The target is the tRNA threonylcarbamoyladenosine biosynthesis protein TsaE, from unclassified Elusimicrobiota.

Target sequence: MKTFISKSAENTIKIGLAIAKNIKNRDIICLIGPLGAGKTVLAQSICKGLKVKDFVNSPSYKIVNQYNGKYPVYHIDLYRLNSVKEIDELGLDDYIYDEGITIIEWADKLEKKNLPKKRIEIKIEIKSENERYIKWQRY

Starting nanobody, numbered sequentially along its chain: EVQLVESGGGLVQTGDSLRLSCAASGSISSFFETAWFRQAPGKQRELVARVFLDGDTDYADFAKVRFTISRDTAKQTVYLQMSSLRPEDTAVYYCAVAKGDRGYWGQGTQVTVSS

Computed backbone of the complex, before any changes:
């Protein structure tokens, strides 16, 4: 487990770029943290490091966006899904076991049976108005 | 909410220069990404140029010599300077910004390059 301290959006960008250097094809990145923690900025920064050419924003209403970078990137946001049934109906297996990189915002909404065994887990903690702790670990 | 208004498009001849403008209703220095995209008839929308919050820029291969993205934070305006225009550059050009978790798009401005 590695811990980073971010005191600005620019710090978060640098952290996301550093994480992207450790990402390999078929990696699954699970972003966990409260609303307003900076999950989308971190996802955008990871995508920047993966050379994504598409415009990266939260897929909240669409649930899944697909981008093209060094690899295909699937960007999933579970925020609007409120039940296990809705999450099961997504068919996450199509994204998790496919070629490319999968980034899941609100991944803590997944039941343990749906949580990828091999994953990068990134937890963002709000410490103060401008300070975040970003903890990441490969499983 | 961010409103974006593009201007500066039009009909030009091969070899001409054109400057597109995008006026934003917010502080453009706070956007994670500010970008120009284009879409020609029957084609997918594609990145032309973008600038990130950290000042880094990214250009499509067709644009990196001939086009320049810039920002005027005093006017809250994003520019695309296009030179040596070719018929292949004919497209609707869109301004786009990422602020927080949301993306915002303008209505687009038509650029037509005659041979």
């Amino acid at each position: 487990m590695k811990t980073f301290i971010s005191k600005s959006a620019e710090n978060t960008i640098k952290i996301g770029l550093a994480i992207a250097k450790n990402i390999k094809n078929r990696d699954i990145i699970c972003l966990i943290g409260p609303l307003g923690a900076g999950k989308t900025v971190l996802a955008q920064s990871i995508c920047k490091g993966l050379k994504v050419k598409d415009f990266v924003n939260s897929p909240s209403y669409k649930i899944v966006n697909q981008y093209n970078g060094k690899y295909p990137v699937y960007h999933i946001d579970l925020y609007r899904l409120n039940s296990v049934k809705e999450i099961d109906e997504l068919g996450l297996d199509d994204y998790i076991y496919d070629e490319g990189i999968t980034i899941i915002e609100w991944a803590d909404k997944l039941e343990k049976k749906n949580l990828p065994k091999k994953r990068i887990e990134i937890k963002i903690e709000i410490k103060s108005e401008n300070e975040r702790y970003i903890k990441w670990q490969r499983y | 909410e961010v409103q974006l208004v593009e201007s500066g498009g039009g009909l030009v001849q091969t070899g001409d220069s054109l400057r597109l403008s995008c006026a934003a209703s917010g502080s453009i220095s706070s956007f994670f990404e500010t970008a120009w995209f284009r879409q020609a008839p029957g084609k997918q929308r594609e990145l032309v140029a973008r600038v990130f919050l950290d000042g880094d820029t990214d250009y499509a291969d067709f644009a990196k010599v001939r086009f320049t993205i810039s920002r005027d934070t005093a006017k809250q305006t994003v520019y695309l300077q296009m030179s040596s225009l070719r018929p292949e550059d004919t497209a609707v050009y869109y301004c786009a910004v990422a602020k927080g978790d949301r993306g915002y798009w303008g209505q687009g401005t038509q650029v037509t390059v005659s041979s």

All structures and binding effects here are computed, and only experiments could confirm them.

Assume G100V/Y104V is introduced into the starting design, our baseline. Is binding predicted to drop? Yes, it is. Both positions lie in the binder's CDR3, where Gly100 only grazes the target's Thr40 and Gln44 and Tyr104 makes no lasting contact. The variant has no reliable binding pose. Branched valine may restrict a loop that glycine lets bend, but either substitution could be responsible.

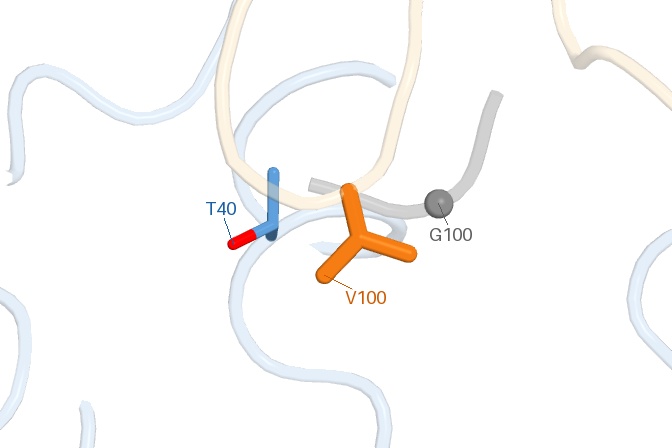
G100V near the target's Thr40, overlaid on the earlier pose, with the old side chain gray, the new one orange and target residues blue. In every panel, a dashed line is a polar contact in that particular model; the description keeps to bonds found in a majority of the models.

What does F32W/Y104I do to the binding of the nanobody? It severely impairs predicted binding. The binder's Phe32, in CDR1, rests against Ile13, Gln44 and Ser45 on the target's helices. With tryptophan there and isoleucine at the noncontacting position 104, no convincing complex emerges. The larger ring may fit poorly, though losing Tyr104 could also disturb CDR3.

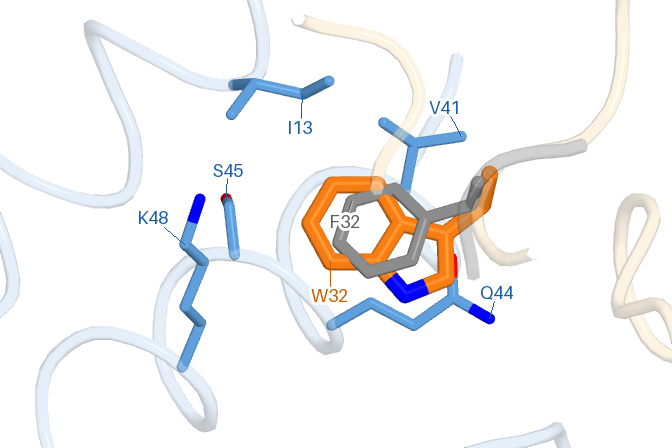
F32W beside the target's Ile13, Val41, Gln44, Ser45 and Lys48.

What happens to affinity when F32I/Y59E is introduced? Predicted affinity falls sharply, and the pose becomes uncertain. Isoleucine keeps binder position 32 hydrophobic but lacks the flat ring that lies against the target's helices, so shape may matter as well as greasiness. The binder's Tyr59, in CDR2, only brushes the target's Lys53, and any attraction from a glutamate there fails to rescue the pair.

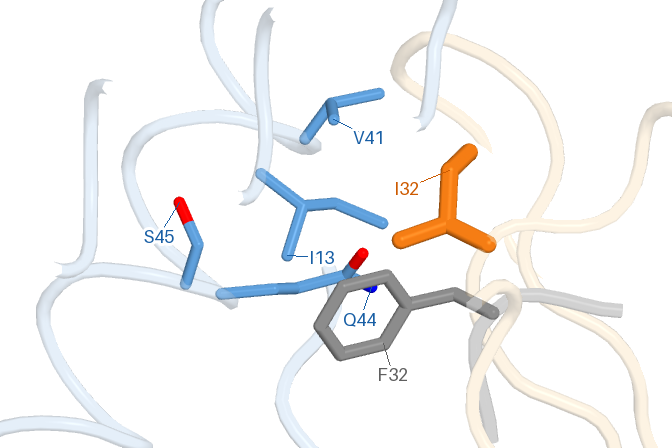
F32I with the target's Ile13, Val41, Gln44 and Ser45.

Suppose the next round brings L53F/G100S. Is binding expected to weaken? Yes, greatly. The binder's Leu53, in CDR2, makes hydrophobic contact with the target's Ala9 and Ile13, and a rigid aromatic ring may be too bulky for that spot. Serine also takes away the backbone freedom of the binder's Gly100. With no dependable pose, we cannot separate these effects.

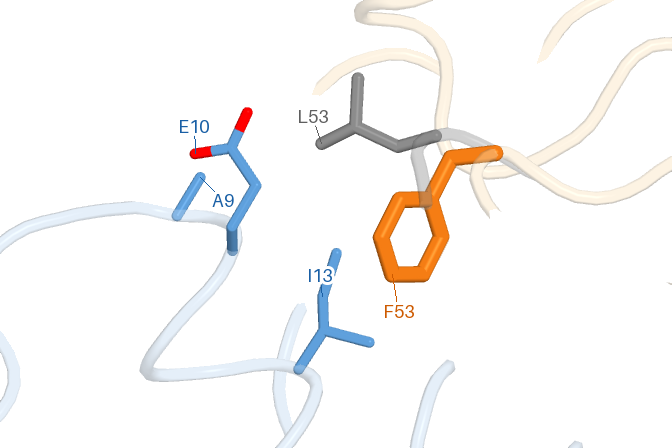
L53F next to the target's Ala9, Glu10 and Ile13.

How does D58Q/A98E affect binding? It badly impairs modelled binding, leaving no clear docking arrangement. In the baseline, CDR2's Asp58 forms a salt bridge with the target's Lys53, and CDR3's Ala98 touches the target's Phe55. Glutamine removes a charge that has a partner, while glutamate brings a charge up to a hydrophobic ring. Either could plausibly be costly.

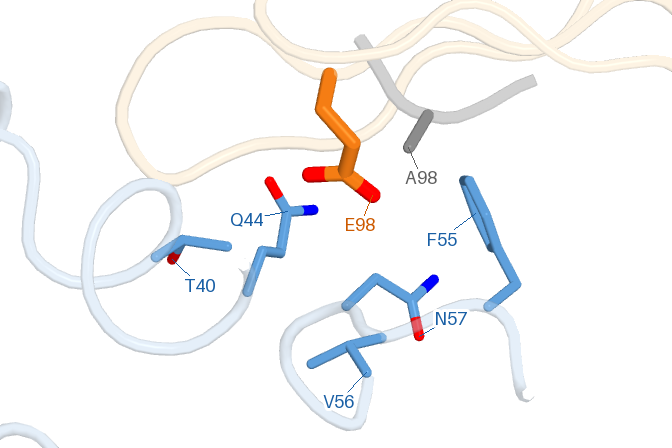
A98E among the target's Thr40, Gln44, Phe55, Val56 and Asn57.

What becomes of affinity with F32R/E33P? Computed affinity falls steeply, and the binder cannot be placed with confidence. These CDR1 neighbours serve different patches of the target: Phe32 meets the helices, and Glu33 meets Phe55. Arginine brings a charge to the partly hydrophobic helical patch, and proline constrains the backbone, so both contacts may suffer.

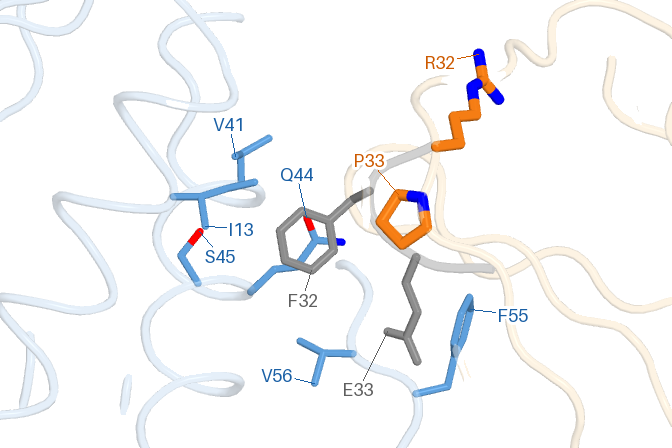
F32R/E33P overlaid on the earlier pose, with the target's Ile13, Val41, Gln44, Ser45, Phe55 and Val56.

Assume we make F52M/D101Q. Is binding predicted to drop? Yes, by a wide margin. The binder's Phe52, in CDR2, lies against the target's Lys48, whose long hydrocarbon stem suits an aromatic face. In CDR3, Asp101 contacts the target's Thr40 and Ser58 and shares a backbone-to-backbone hydrogen bond with Ser58. Glutamine could in principle keep that bond, yet the variant has no trustworthy pose, hinting that the ring, the acid or both matter.

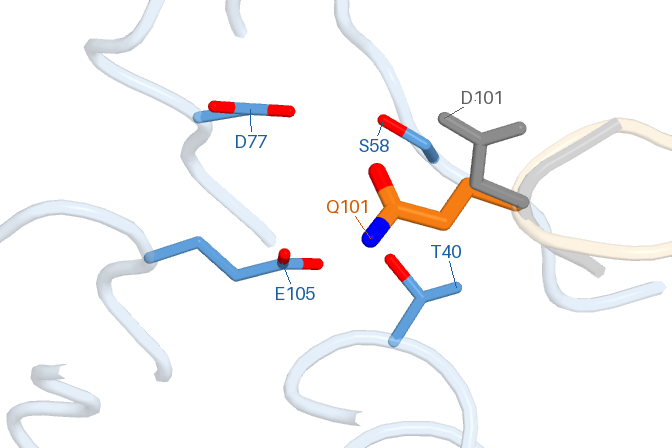
D101Q overlaid on the earlier pose, near the target's Thr40, Ser58, Asp77 and Glu105.

What does A96G/G103S do to binding? It enhances predicted binding, and this design becomes the baseline. Both substitutions are in CDR3. Gly103 only skims the target's Phe55 and Asn57, whereas Ser103 settles against the ring and hydrogen-bonds to Asn57. Shrinking Ala96 to glycine gives up most of its own contact with Phe55.

Elsewhere, the binder's Ala35 reaches the target's Phe55, and the binder's Asp54 reaches Ile13. There are apparent costs too: the binder's Asp101 leaves Thr40, and its Arg50 loses a hydrogen bond to the backbone of the target's Asp54 and sits close to the like-charged Lys53. The serine's new contacts are an appealing explanation for the gain, but the glycine may help by making room.

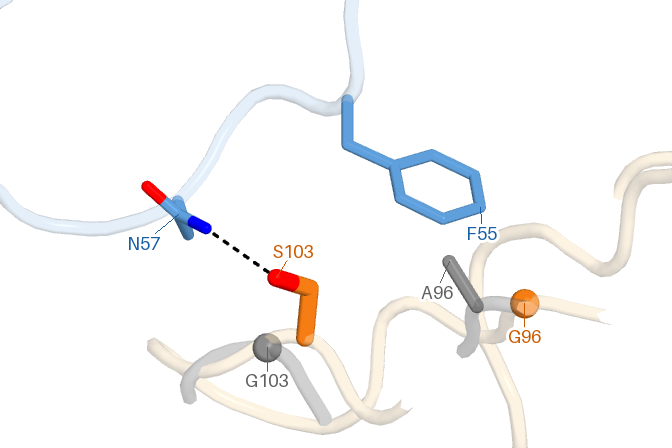
A96G/G103S with the target's Phe55 and Asn57.

What happens to affinity when D58E/R102F is added to this new baseline? Predicted affinity falls a long way, with no credible pose. Glutamate keeps the charge that the binder's Asp58 offers the target's Lys53, but its extra length may misplace the salt bridge. CDR3's Arg102 makes only a glancing contact with the target's Asn57, though replacing it with a hydrophobic ring could still upset the loop.

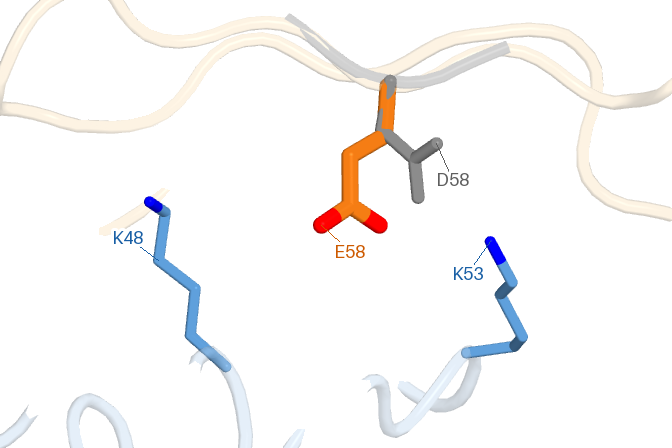
D58E near the target's Lys48 and Lys53.

Suppose we try F32E/D54S. Is binding expected to decline? Yes, drastically, and no reliable complex forms in the prediction. Glutamate replaces the binder's ring with a charge beside the target's hydrophobic Ile13. In CDR2, the binder's Asp54 touches that same isoleucine and forms a salt bridge with Lys48, which neutral serine cannot do. Both substitutions probably work against the helical patch.

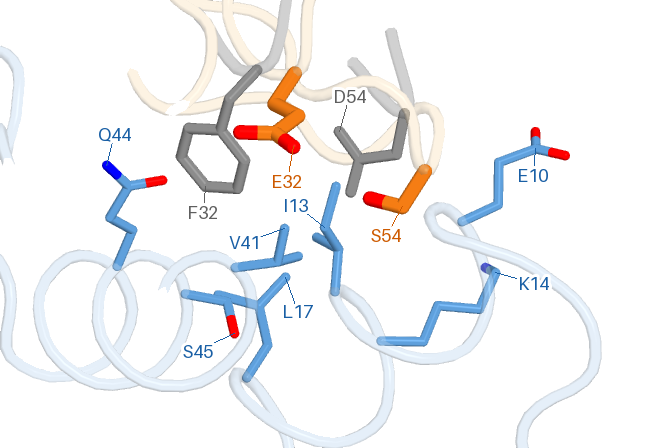
F32E/D54S with the target's Glu10, Ile13, Lys14, Leu17, Val41, Gln44 and Ser45.

What effect does G100H/R102K have on binding? It impairs predicted binding. In this baseline, the backbone of the binder's Gly100 hydrogen-bonds to the target's Gln44. His100 instead leans on Thr40 and bonds backbone to backbone with Ser58, while the binder's Asp101 loses both its bond and its packing with Ser58. Lys102, like the arginine, hardly meets the target's Asn57. The loop seems to shift, so the new contacts merely displace existing ones.

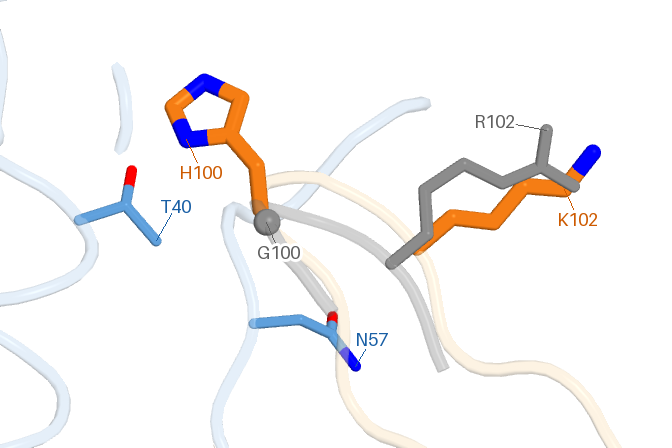
G100H/R102K beside the target's Thr40 and Asn57.

How does affinity respond to F32D/D101E? Computed affinity falls heavily, and the binder's position is left unresolved. Aspartate is short and charged, a poor stand-in for the Phe32 ring on the target's helices. Glutamate keeps the charge of the binder's Asp101 but lengthens the side chain beside the target's Ser58. Because Phe32 changes too, this round says little about that extra length alone.

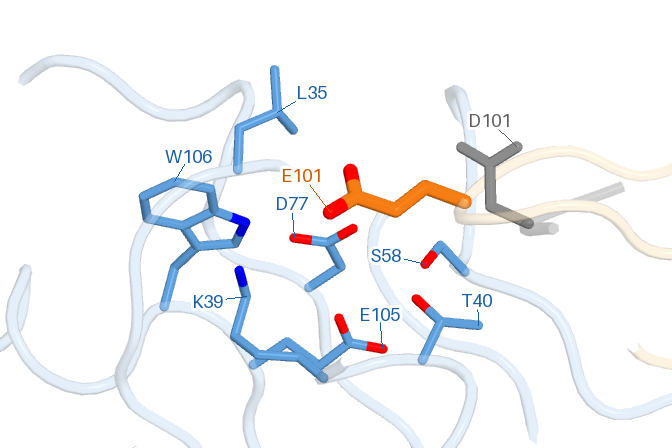
D101E among the target's Leu35, Lys39, Thr40, Ser58, Asp77, Glu105 and Trp106.

Assume G100Y/S103T is introduced. Is binding predicted to drop? Yes, it is. The binder's Thr103 preserves the serine's contact with the target's Phe55 and its hydrogen bond to Asn57. Tyr100 behaves much like the histidine, giving up the bond to Gln44 and taking over the backbone bond to Ser58 as Asp101 loses its hold there. The binder's Leu53 also parts from the target's Ala9. The repeated pattern suggests that bulk at position 100 pushes CDR3 into a less favorable arrangement.

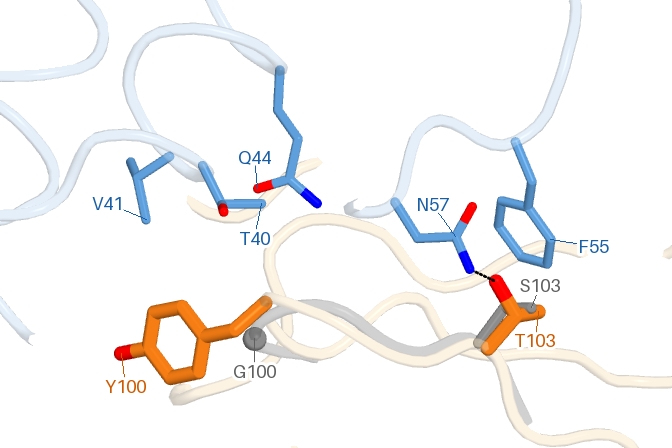
G100Y/S103T with the target's Thr40, Val41, Gln44, Phe55 and Asn57.

What does D56I/S103Y do to binding? It greatly impairs modelled binding, and no firm pose remains. The binder's Asp56, in CDR2, both nestles against the target's Lys48 and pairs with its charge, whereas isoleucine could offer only packing. Tyrosine retains a hydroxyl at binder position 103, but carries it much farther out than serine or threonine, and may crowd the target's Phe55 and Asn57.

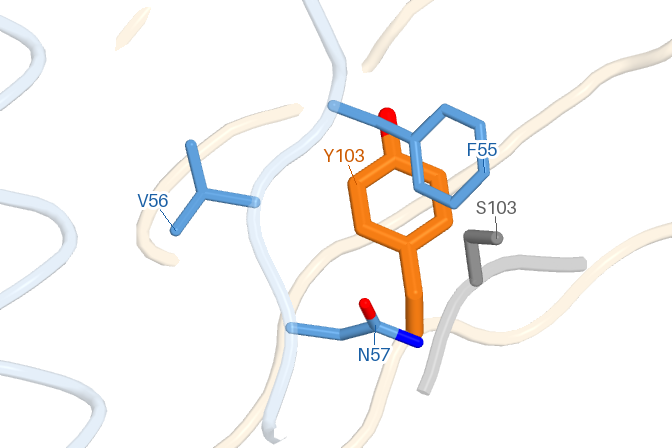
S103Y beside the target's Phe55, Val56 and Asn57.

What happens to affinity when E33Q/A98V is introduced? Predicted affinity rises, and the pair is carried into the baseline. Binder positions 33 and 98 both contact the target's Phe55 before and after, and the binder's Asp101 regains its contact with Thr40. Glutamine removes a charge beside the ring at little change in size, while valine adds hydrophobic surface. That reading also fits the poor result with glutamate at 98, though neither substitution is tested alone.

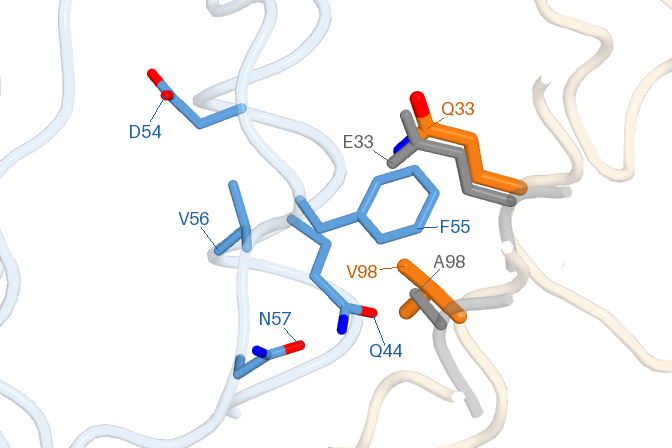
E33Q/A98V with the target's Gln44, Asp54, Phe55, Val56 and Asn57.

Suppose R50W/S103L comes next. Is binding expected to drop? Yes, substantially, and the pose is no longer dependable. The binder's Arg50, in CDR2, hydrogen-bonds to the backbone of the target's Val52 and lies along Lys53. Tryptophan removes the like-charge pairing with that lysine, but is unlikely to reproduce the arginine's bond. Leucine at binder position 103 has no hydroxyl to offer the target's Asn57. Lost hydrogen bonds and added bulk may both contribute.

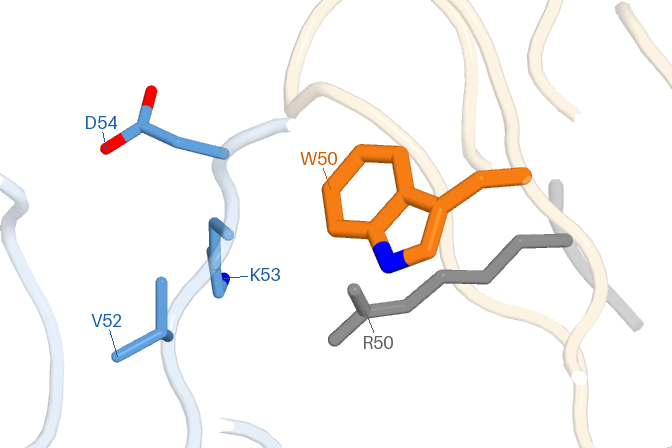
R50W near the target's Val52, Lys53 and Asp54.

The best design overall carries E33Q/A96G/A98V/G103S. It is predicted to bind far better than the start, with moderate confidence in its modelled interface.

Its sequence: EVQLVESGGGLVQTGDSLRLSCAASGSISSFFQTAWFRQAPGKQRELVARVFLDGDTDYADFAKVRFTISRDTAKQTVYLQMSSLRPEDTAVYYCGVVKGDRSYWGQGTQVTVSS

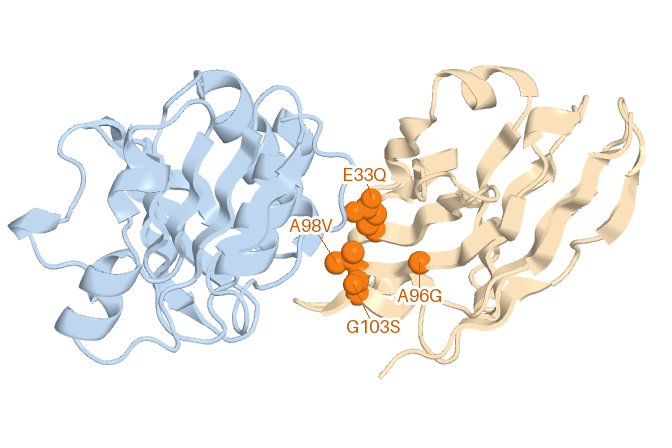
The whole final complex, with the target pale blue, the binder pale orange and side chains that differ from the start as orange spheres.

So what does this target want from a binder? Since substitutions come in pairs, each preference is an inference. The predictions favor uncharged surroundings for the target's loop residue Phe55, supplied by the binder's Gln33, Ala35, Val98 and Ser103 and its framework residues Phe37 and Trp105, with glycine at 96. Position 103 seems to need a small hydroxyl-bearing side chain that also reaches the target's Asn57.

On the target's helices, they favor the binder's Phe32 against Ile13, Gln44 and Ser45, and its Leu53 against Ala9, Glu10 and Ile13. The target's lysines are best met with aspartates and nonpolar packing: the binder's Asp54, Asp56 and Phe52 for Lys48, and its Asp58 and Leu47 for Lys53, with Arg50 bonding to the nearby backbone. In CDR3, Gly100 bonds to the target's Gln44 and appears to let Asp101 hold Thr40 and Ser58.

The predictions argue against replacing the binder's Phe32, enlarging Gly100, putting bulk at 103, altering the aspartates that pair with lysines, or adding charge beside the target's Phe55. They favor modest adjustments around that ring that leave the other anchors in place.